A phenylalanine lies on a helical face of the target, a bacterial four helix bundle protein, with a tryptophan and an isoleucine a turn away on either side. An 86-residue minibinder covers this patch with its third helix and an N-terminal loop.

Target sequence: MRYENLEVWQRSFRLSIKIYKTFEQLKDFGLKDQMCRASVSVPSNIAEGFERESDKEKARFLVIAKGSLGELKTQLMIATELAYISKEDSLLIINECELIGKMLGSLIRTLKSCS

Starting binder sequence: EKYLYFDFSEESRELVRKAVKKLVAKEKELGRKLSKEEMKEFLKKELGISEEDFDKYYIAMKIWMKMLEMFAKSPVGILNLSKILP

This is the structural model for those sequences.
């Protein structure tokens, strides 16, 4: 199955689009670049994991993707404290990060139990 | 819809896949990245992609190209980049 048909991948890809659009006009280029990179790392690692043949390697890449969500959440909290994004808008994005993280966690558990 | 910029229809996926494939090959040939305007003109000439469609899909193309860069740098990397295009 191609990874682009996976709901978790599609959500992470759309999350990346949301990050790029939300911070398109941000002049703090360092933080902007970090958030954009962290966001793209999520679908990248999901895709790379699903191109592997072993469940152990798939799980390893999904763990990395989950770590990138944690990085992005922290960066969003920083952006909120600096007033680069409203608390309301930041919470919507953080909630999507948490949903994707839960989906990845469930998938990782399944992959590890089938080894 | 918070993420309405890409619908994952077969039509949208095929357009982005063709565009990204051409852009990656062109950047490799040139040894440098294309600017947004260079990408727009190149895709118009090569694939007939309108300015309207380019603007609609530009961020998706950029993200896919960034994904390909990350795969190329992976310690266990994917050597066949066509496997990760949409």
């Amino acid at each position: 199955m191609r990874y682009e048909n996976l709901e978790v991948w599609q959500r992470s890809f759309r999350l990346s689009i949301k990050i790029y659009k939300t911070f398109e006009q941000l002049k703090d280029f360092g933080l902007k670049d970090q958030m954009c990179r962290a966001s793209v790392s999520v679908p990248s690692n999901i895709a790379e994991g699903f191109e592997r043949e072993s469940d152990k390697e798939k799980a390893r890449f999904l763990v990395i993707a989950k770590g990138s969500l944690g990085e992005l959440k922290t960066q969003l909290m920083i952006a909120t404290e600096l007033a680069y994004i409203s608390k309301e808008d930041s919470l919507l994005i953080i909630n999507e990060c948490e949903l994707i993280g839960k989906m990845l966690g469930s998938l990782i558990r399944t992959l590890k139990s089938c080894s | 819809e918070k993420y309405l910029y890409f619908d994952f229809s077969e039509e949208s996926r095929e357009l982005v896949r063709k565009a990204v494939k051409k852009l990656v090959a062109k950047e490799k040939e040139l040894g440098r990245k294309l600017s947004k305007e260079e990408m727009k003109e190149f895709l118009k000439k090569e694939l007939g992609i309108s300015e309207e469609d380019f603007d609609k899909y530009y961020i998706a193309m950029k993200i896919w190209m960034k994904m390909l860069e990350m795969f190329a740098k992976s310690p266990v990397g994917i050597l066949n980049l066509s496997k990760i295009l949409p």

All structures and outcomes here are predictions from a structural model, unverified by measurement. Each trial makes substitutions in the baseline, the best binder so far.

## Trial 1

Binder Trp64 rests against target Trp9 and Phe13, while binder Pro86 grazes target Arg2 and Glu4. What is the predicted binding verdict on W64F+P86Y?

Unfavorable: weaker binding. Phe64 keeps both aromatic partners, Tyr86 finds no steady one, and binder Ile84 loses its backbone hydrogen bond to target Tyr3. The smaller ring may cover the patch less well.

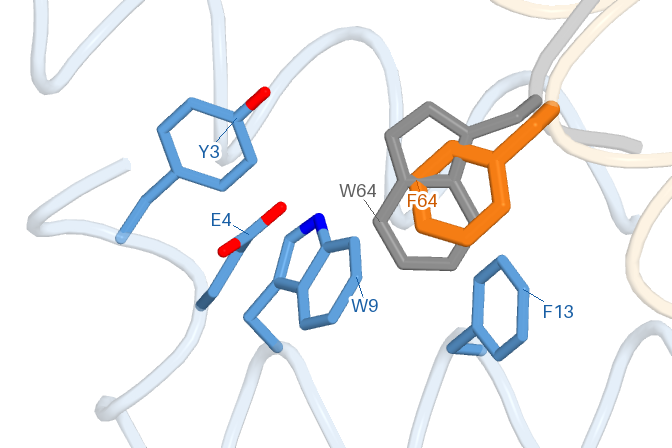
W64F near target Trp9 and Phe13, with the old side chain gray, the new one orange and target residues blue. Only one of the repeated predictions is pictured each time, with dashes for its possible hydrogen bonds; the text follows the consensus of the predictions, so the two can differ.

## Trial 2

Binder Met67 contacts target Trp9, Phe13, Pro43 and Ser44, and binder Phe71 meets target Ser44 and Glu48. Would M67H+F71M make a stronger or weaker predicted binder?

Much weaker, it seems, with no reliable placement on the target. Polar histidine may be a poor replacement for flexible, greasy methionine, though losing the ring at 71 could also matter.

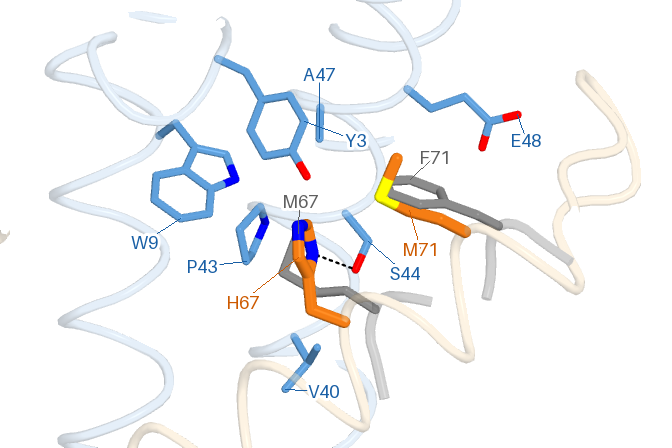
M67H+F71M near target Trp9, Pro43, Ser44 and Glu48.

## Trial 3

Binder Ile63 nestles among target Phe13, Ser16, Ile17, Tyr20 and Val40. Does I63W undermine the baseline's modelled binding?

Yes, severely. No credible complex emerges, probably because tryptophan is too bulky for this hollow.

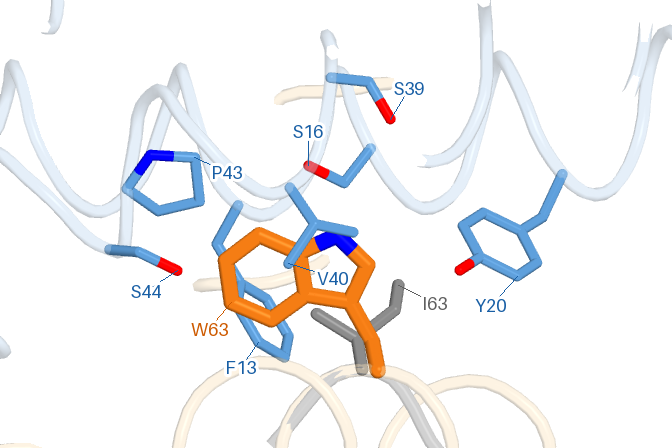
I63W overlaid on the earlier pose, near target Phe13, Tyr20 and Val40.

## Trial 4

Binder Asp7 brushes target Arg14, and binder Met67 spans target Trp9, Phe13, Pro43 and Ser44. Can D7V+M67A be regarded as beneficial for predicted binding?

No, it is highly detrimental, leaving the binder's placement uncertain. Alanine probably leaves methionine's space empty, although the loss of Asp7 may contribute.

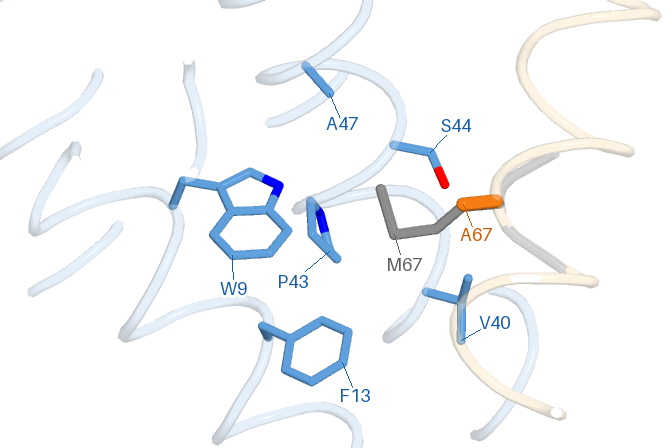
M67A overlaid on the earlier pose, near target Trp9, Phe13 and Pro43.

## Trial 5

Binder Glu1 has no stable partner on the target. True or false: the E1F variant and the baseline are predicted to bind about equally?

False; the variant is predicted to bind far worse. Phe1 reaches target Leu15, Lys18 and Glu96, but these added contacts do not explain the decline.

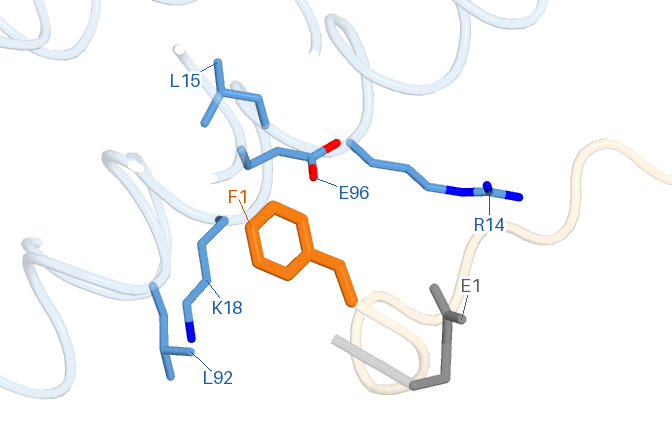
E1F near target Leu15, Lys18 and Glu96, with the old binder overlaid on the new pose.

## Trial 6

Binder Ala60 touches target Phe13, and binder Lys66 lies against target Val40. Does A60L+K66A improve predicted affinity?

No, it drops. Both positions keep their partners, but binder Phe6 loses its backbone hydrogen bond to target Arg14, and binder Phe8 leaves target Trp9 and Gln10. Leucine may crowd the neighboring loop.

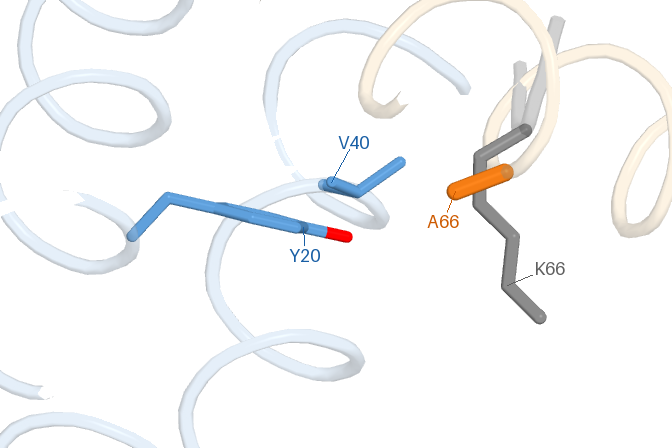
K66A near target Tyr20 and Val40.

## Trial 7

Binder Leu4 makes no lasting target contact, while binder Phe6 leans on target Phe13 and hydrogen-bonds through its backbone to target Arg14. What is the modelled verdict on L4Y+F6Y?

Favorable: stronger binding, and this becomes the baseline. Tyr4 reaches target Ile17 and Lys21, while Tyr6 keeps the old contacts and adds target Ile17. The rings likely cover more nonpolar surface, though their shares cannot be separated.

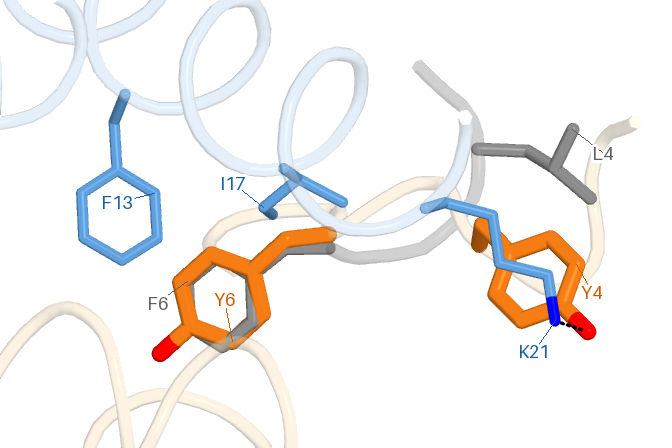
L4Y+F6Y near target Phe13, Ile17 and Lys21.

## Trial 8

Binder Ser74 now only skims target Glu48, as binder Pro86 does target Arg2 and Glu4. Would S74V+P86R be a stronger or weaker candidate for binding?

Neither; it is predicted to be roughly equivalent, and the baseline stays. Neither new residue holds a target contact, suggesting that these peripheral positions contribute little.

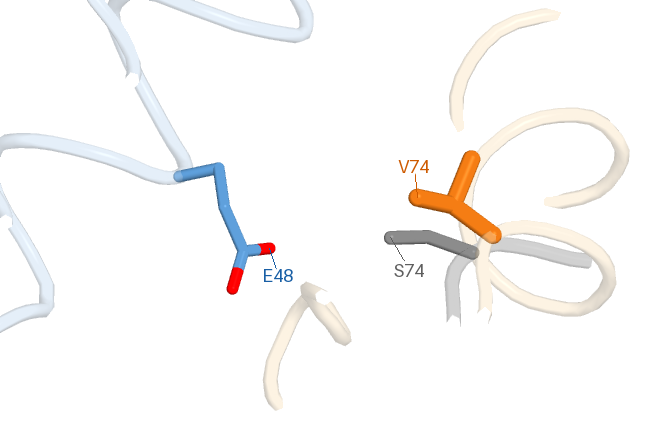
S74V near target Glu48.

## Trial 9

Binder Lys62 lies along target Tyr20, and the backbone of binder Ile84 hydrogen-bonds to target Tyr3. Does K62W+I84V undermine predicted binding?

Yes, greatly. Both interactions survive, but binder Ile63 loses target Val40, and binder Met70 loses target Arg37. A bulky ring at 62 may nudge the helix away.

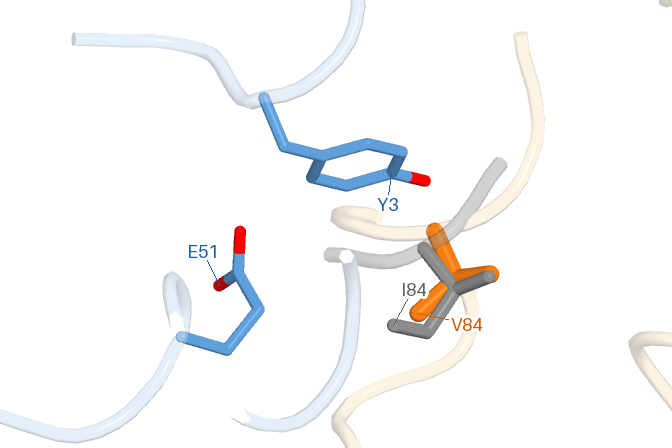
I84V near target Tyr3 and Glu51.

## Trial 10

Binder Arg17, in the first helix, has no consistent target contact. Is R17Y beneficial for modelled engagement of the target?

Yes, it is beneficial, and is carried forward. Tyr17 packs against target Glu4 and hydrogen-bonds to it. A rigid ring with a polar tip probably holds this edge better than a mobile arginine.

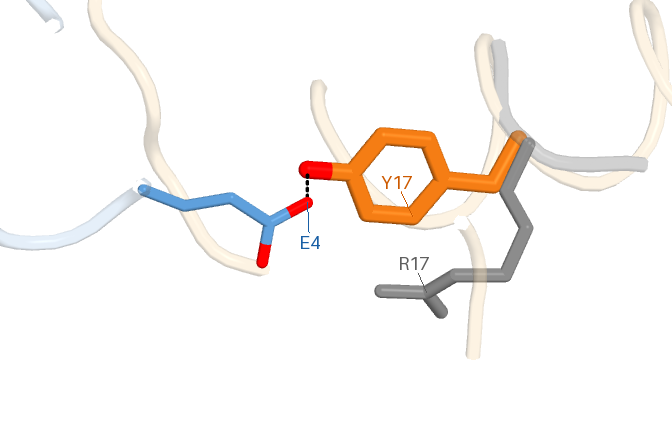
R17Y near target Glu4.

## Trial 11

Binder Arg13 hydrogen-bonds to target Asn5, and binder Tyr17 engages target Glu4. True or false: R13Y+Y17N leaves predicted binding about the same?

False; the variant is predicted to bind worse. Tyr13 takes over target Glu4, but the bond to target Asn5 goes and Asn17 finds no steady partner. One polar anchor apparently replaces two, and binder Tyr6 also loses its bond to target Arg14.

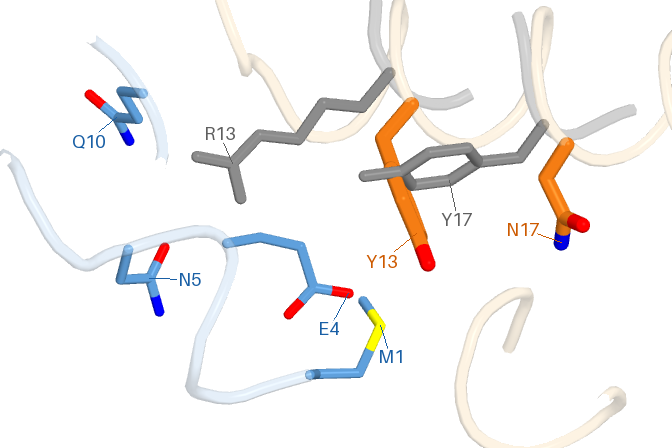
R13Y+Y17N near target Glu4 and Asn5.

## Trial 12

Binder Tyr6 covers target Phe13 and Ile17, with its backbone bonded to target Arg14. Does Y6K improve computed affinity?

No, it falls sharply. Lys6 gives up all three interactions and merely grazes target Gln10. A flexible, charged chain likely cannot replace a ring on this hydrophobic patch.

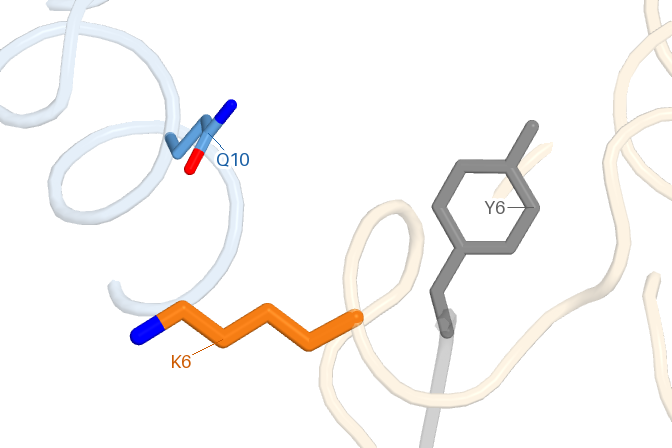
Y6K near target Gln10, with the old binder overlaid on the new pose.

## Trial 13

Binder Tyr5 packs against and hydrogen-bonds to target Arg14, and binder Ile63 sits among target Phe13, Ser16, Ile17, Tyr20 and Val40. What is the predicted verdict on Y5V+I63F?

Very unfavorable: much weaker binding, with no dependable pose. As with tryptophan, a ring at 63 probably does not fit, though removing Tyr5 may add to the damage.

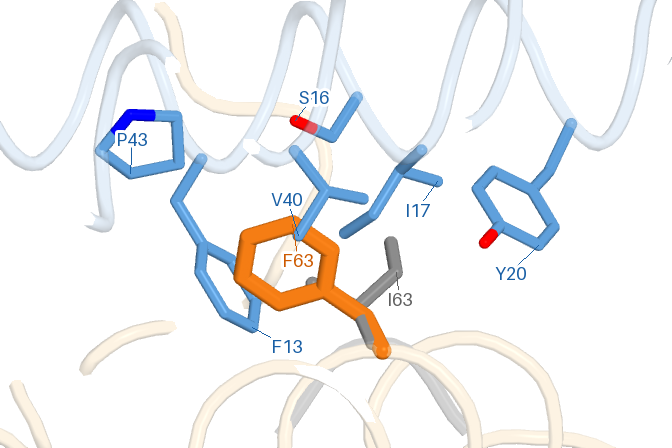
I63F overlaid on the earlier pose, near target Phe13, Ile17 and Tyr20.

## Trial 14

Binder Asn80 holds no steady contact with the target. Would N80Y make a stronger or weaker predicted binder?

Weaker, it seems. Tyr80 meets target Met1 and Tyr3, hydrogen-bonding to the latter, while binder Leu79 loses target Glu51. The contacts alone do not account for the result.

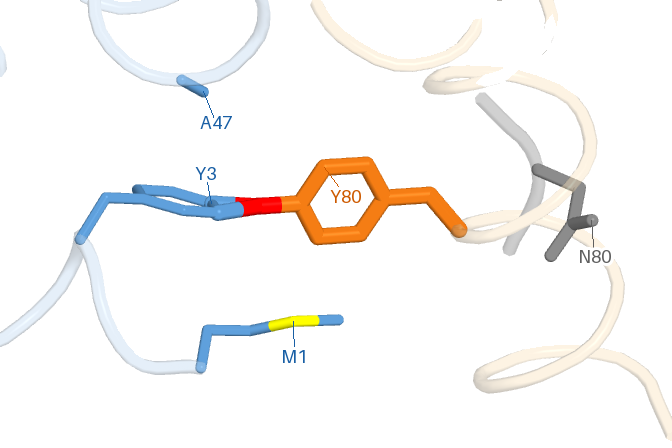
N80Y near target Met1 and Tyr3.

## Trial 15

Binder Tyr4 rests on target Lys21, and binder Trp64 touches target Tyr3, Trp9 and Phe13. Does Y4S+W64L undermine the baseline's modelled binding?

Yes, badly. Ser4 has no stable contact, Leu64 retains only target Phe13, and binder Tyr6 loses its bond to target Arg14. Removing two large rings likely strips away too much packing.

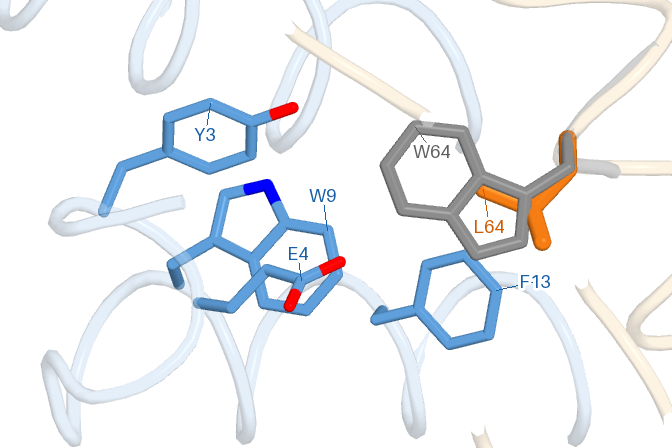
W64L near target Tyr3, Trp9 and Phe13.

## Trial 16

Binder Ile59 contacts target Ile17, Tyr20 and Lys21, while binder Ile78 just reaches target Arg52. Can I59L+I78A be regarded as beneficial for predicted binding?

Yes, and it becomes the baseline. Leu59 keeps target Ile17 and Lys21, Ala78 has no steady partner, and binder Lys62 regains target Tyr20. Leucine's shape may let the helix settle better, but neither substitution is tested alone.

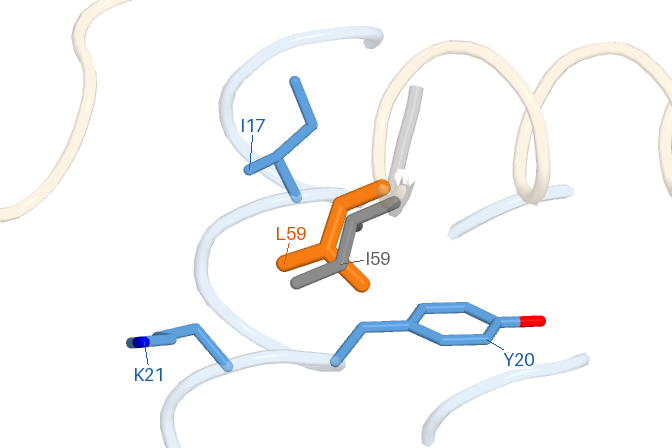
I59L near target Ile17, Tyr20 and Lys21.

## Trial 17

Binder Lys62 lies against target Tyr20, and binder Lys66 against target Val40. True or false: K62Y+K66E is expected to bind about as well as the baseline?

False; it is expected to bind far worse. Tyr62 keeps its partner, but Glu66 only brushes target Tyr20 and Val40, and binder Tyr5 and Phe8 lose contacts. Lysine's long, slender stem may suit both places better.

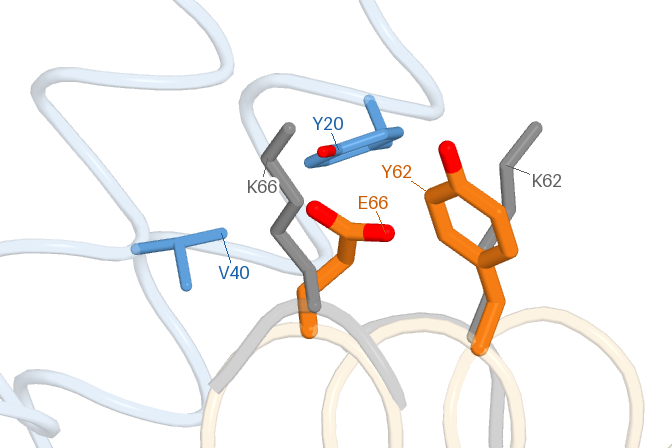
K62Y+K66E near target Tyr20 and Val40.

## Trial 18

Binder Asp7 skims target Arg14, and binder Phe71 spreads across target Ser44, Ala47 and Glu48. Does D7Y+F71L improve predicted affinity?

No, it drops steeply. Tyr7 finds no lasting partner, Leu71 keeps only target Glu48, and binder Tyr5 lets go of target Arg14. Reduced coverage at 71 and a disturbed loop are both plausible causes.

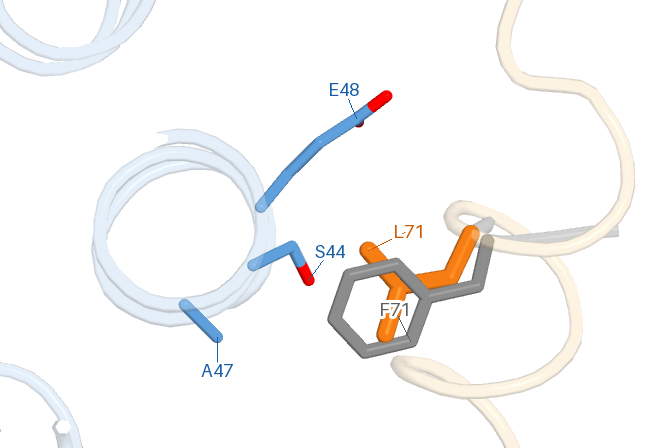
F71L near target Ser44, Ala47 and Glu48.

## What the target wants

The best design comes from trial 16. It carries L4Y+F6Y+R17Y+I59L+I78A and is predicted to bind far better than the start.

Final binder sequence: EKYYYYDFSEESRELVYKAVKKLVAKEKELGRKLSKEEMKEFLKKELGISEEDFDKYYLAMKIWMKMLEMFAKSPVGALNLSKILP

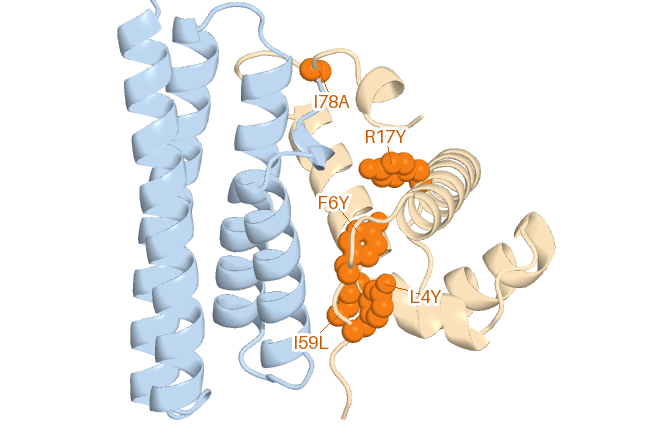
The final complex, with the target pale blue, the binder pale orange and side chains that differ from the start as orange spheres.

The predictions favor a close hydrophobic fit around target Trp9, Phe13, Ile17 and Val40. On the binder's third helix, that means leucine at 59, compact isoleucine at 63, tryptophan at 64 and methionine at 67, flanked by lysines at 62 and 66 and phenylalanine at 71. Apart from position 63, the evidence for these comes from paired substitutions.

In the binder's N-terminal loop, they favor rings at 5, 6 and 8 around target Phe13 and Arg14, with the clearest support at 6. At the edge, they favor binder Arg13 bonded to target Asn5, and tyrosines at binder positions 4 and 17, although neither tyrosine keeps a steady contact in the final model.

They disfavor a ring at binder position 63, lysine at 6 and, less certainly, rings at 62, replacing Asp7, or shrinking 64, 67 or 71. Phenylalanine at 1 and tyrosine at 80 are also best avoided: both add contacts yet weaken predicted binding.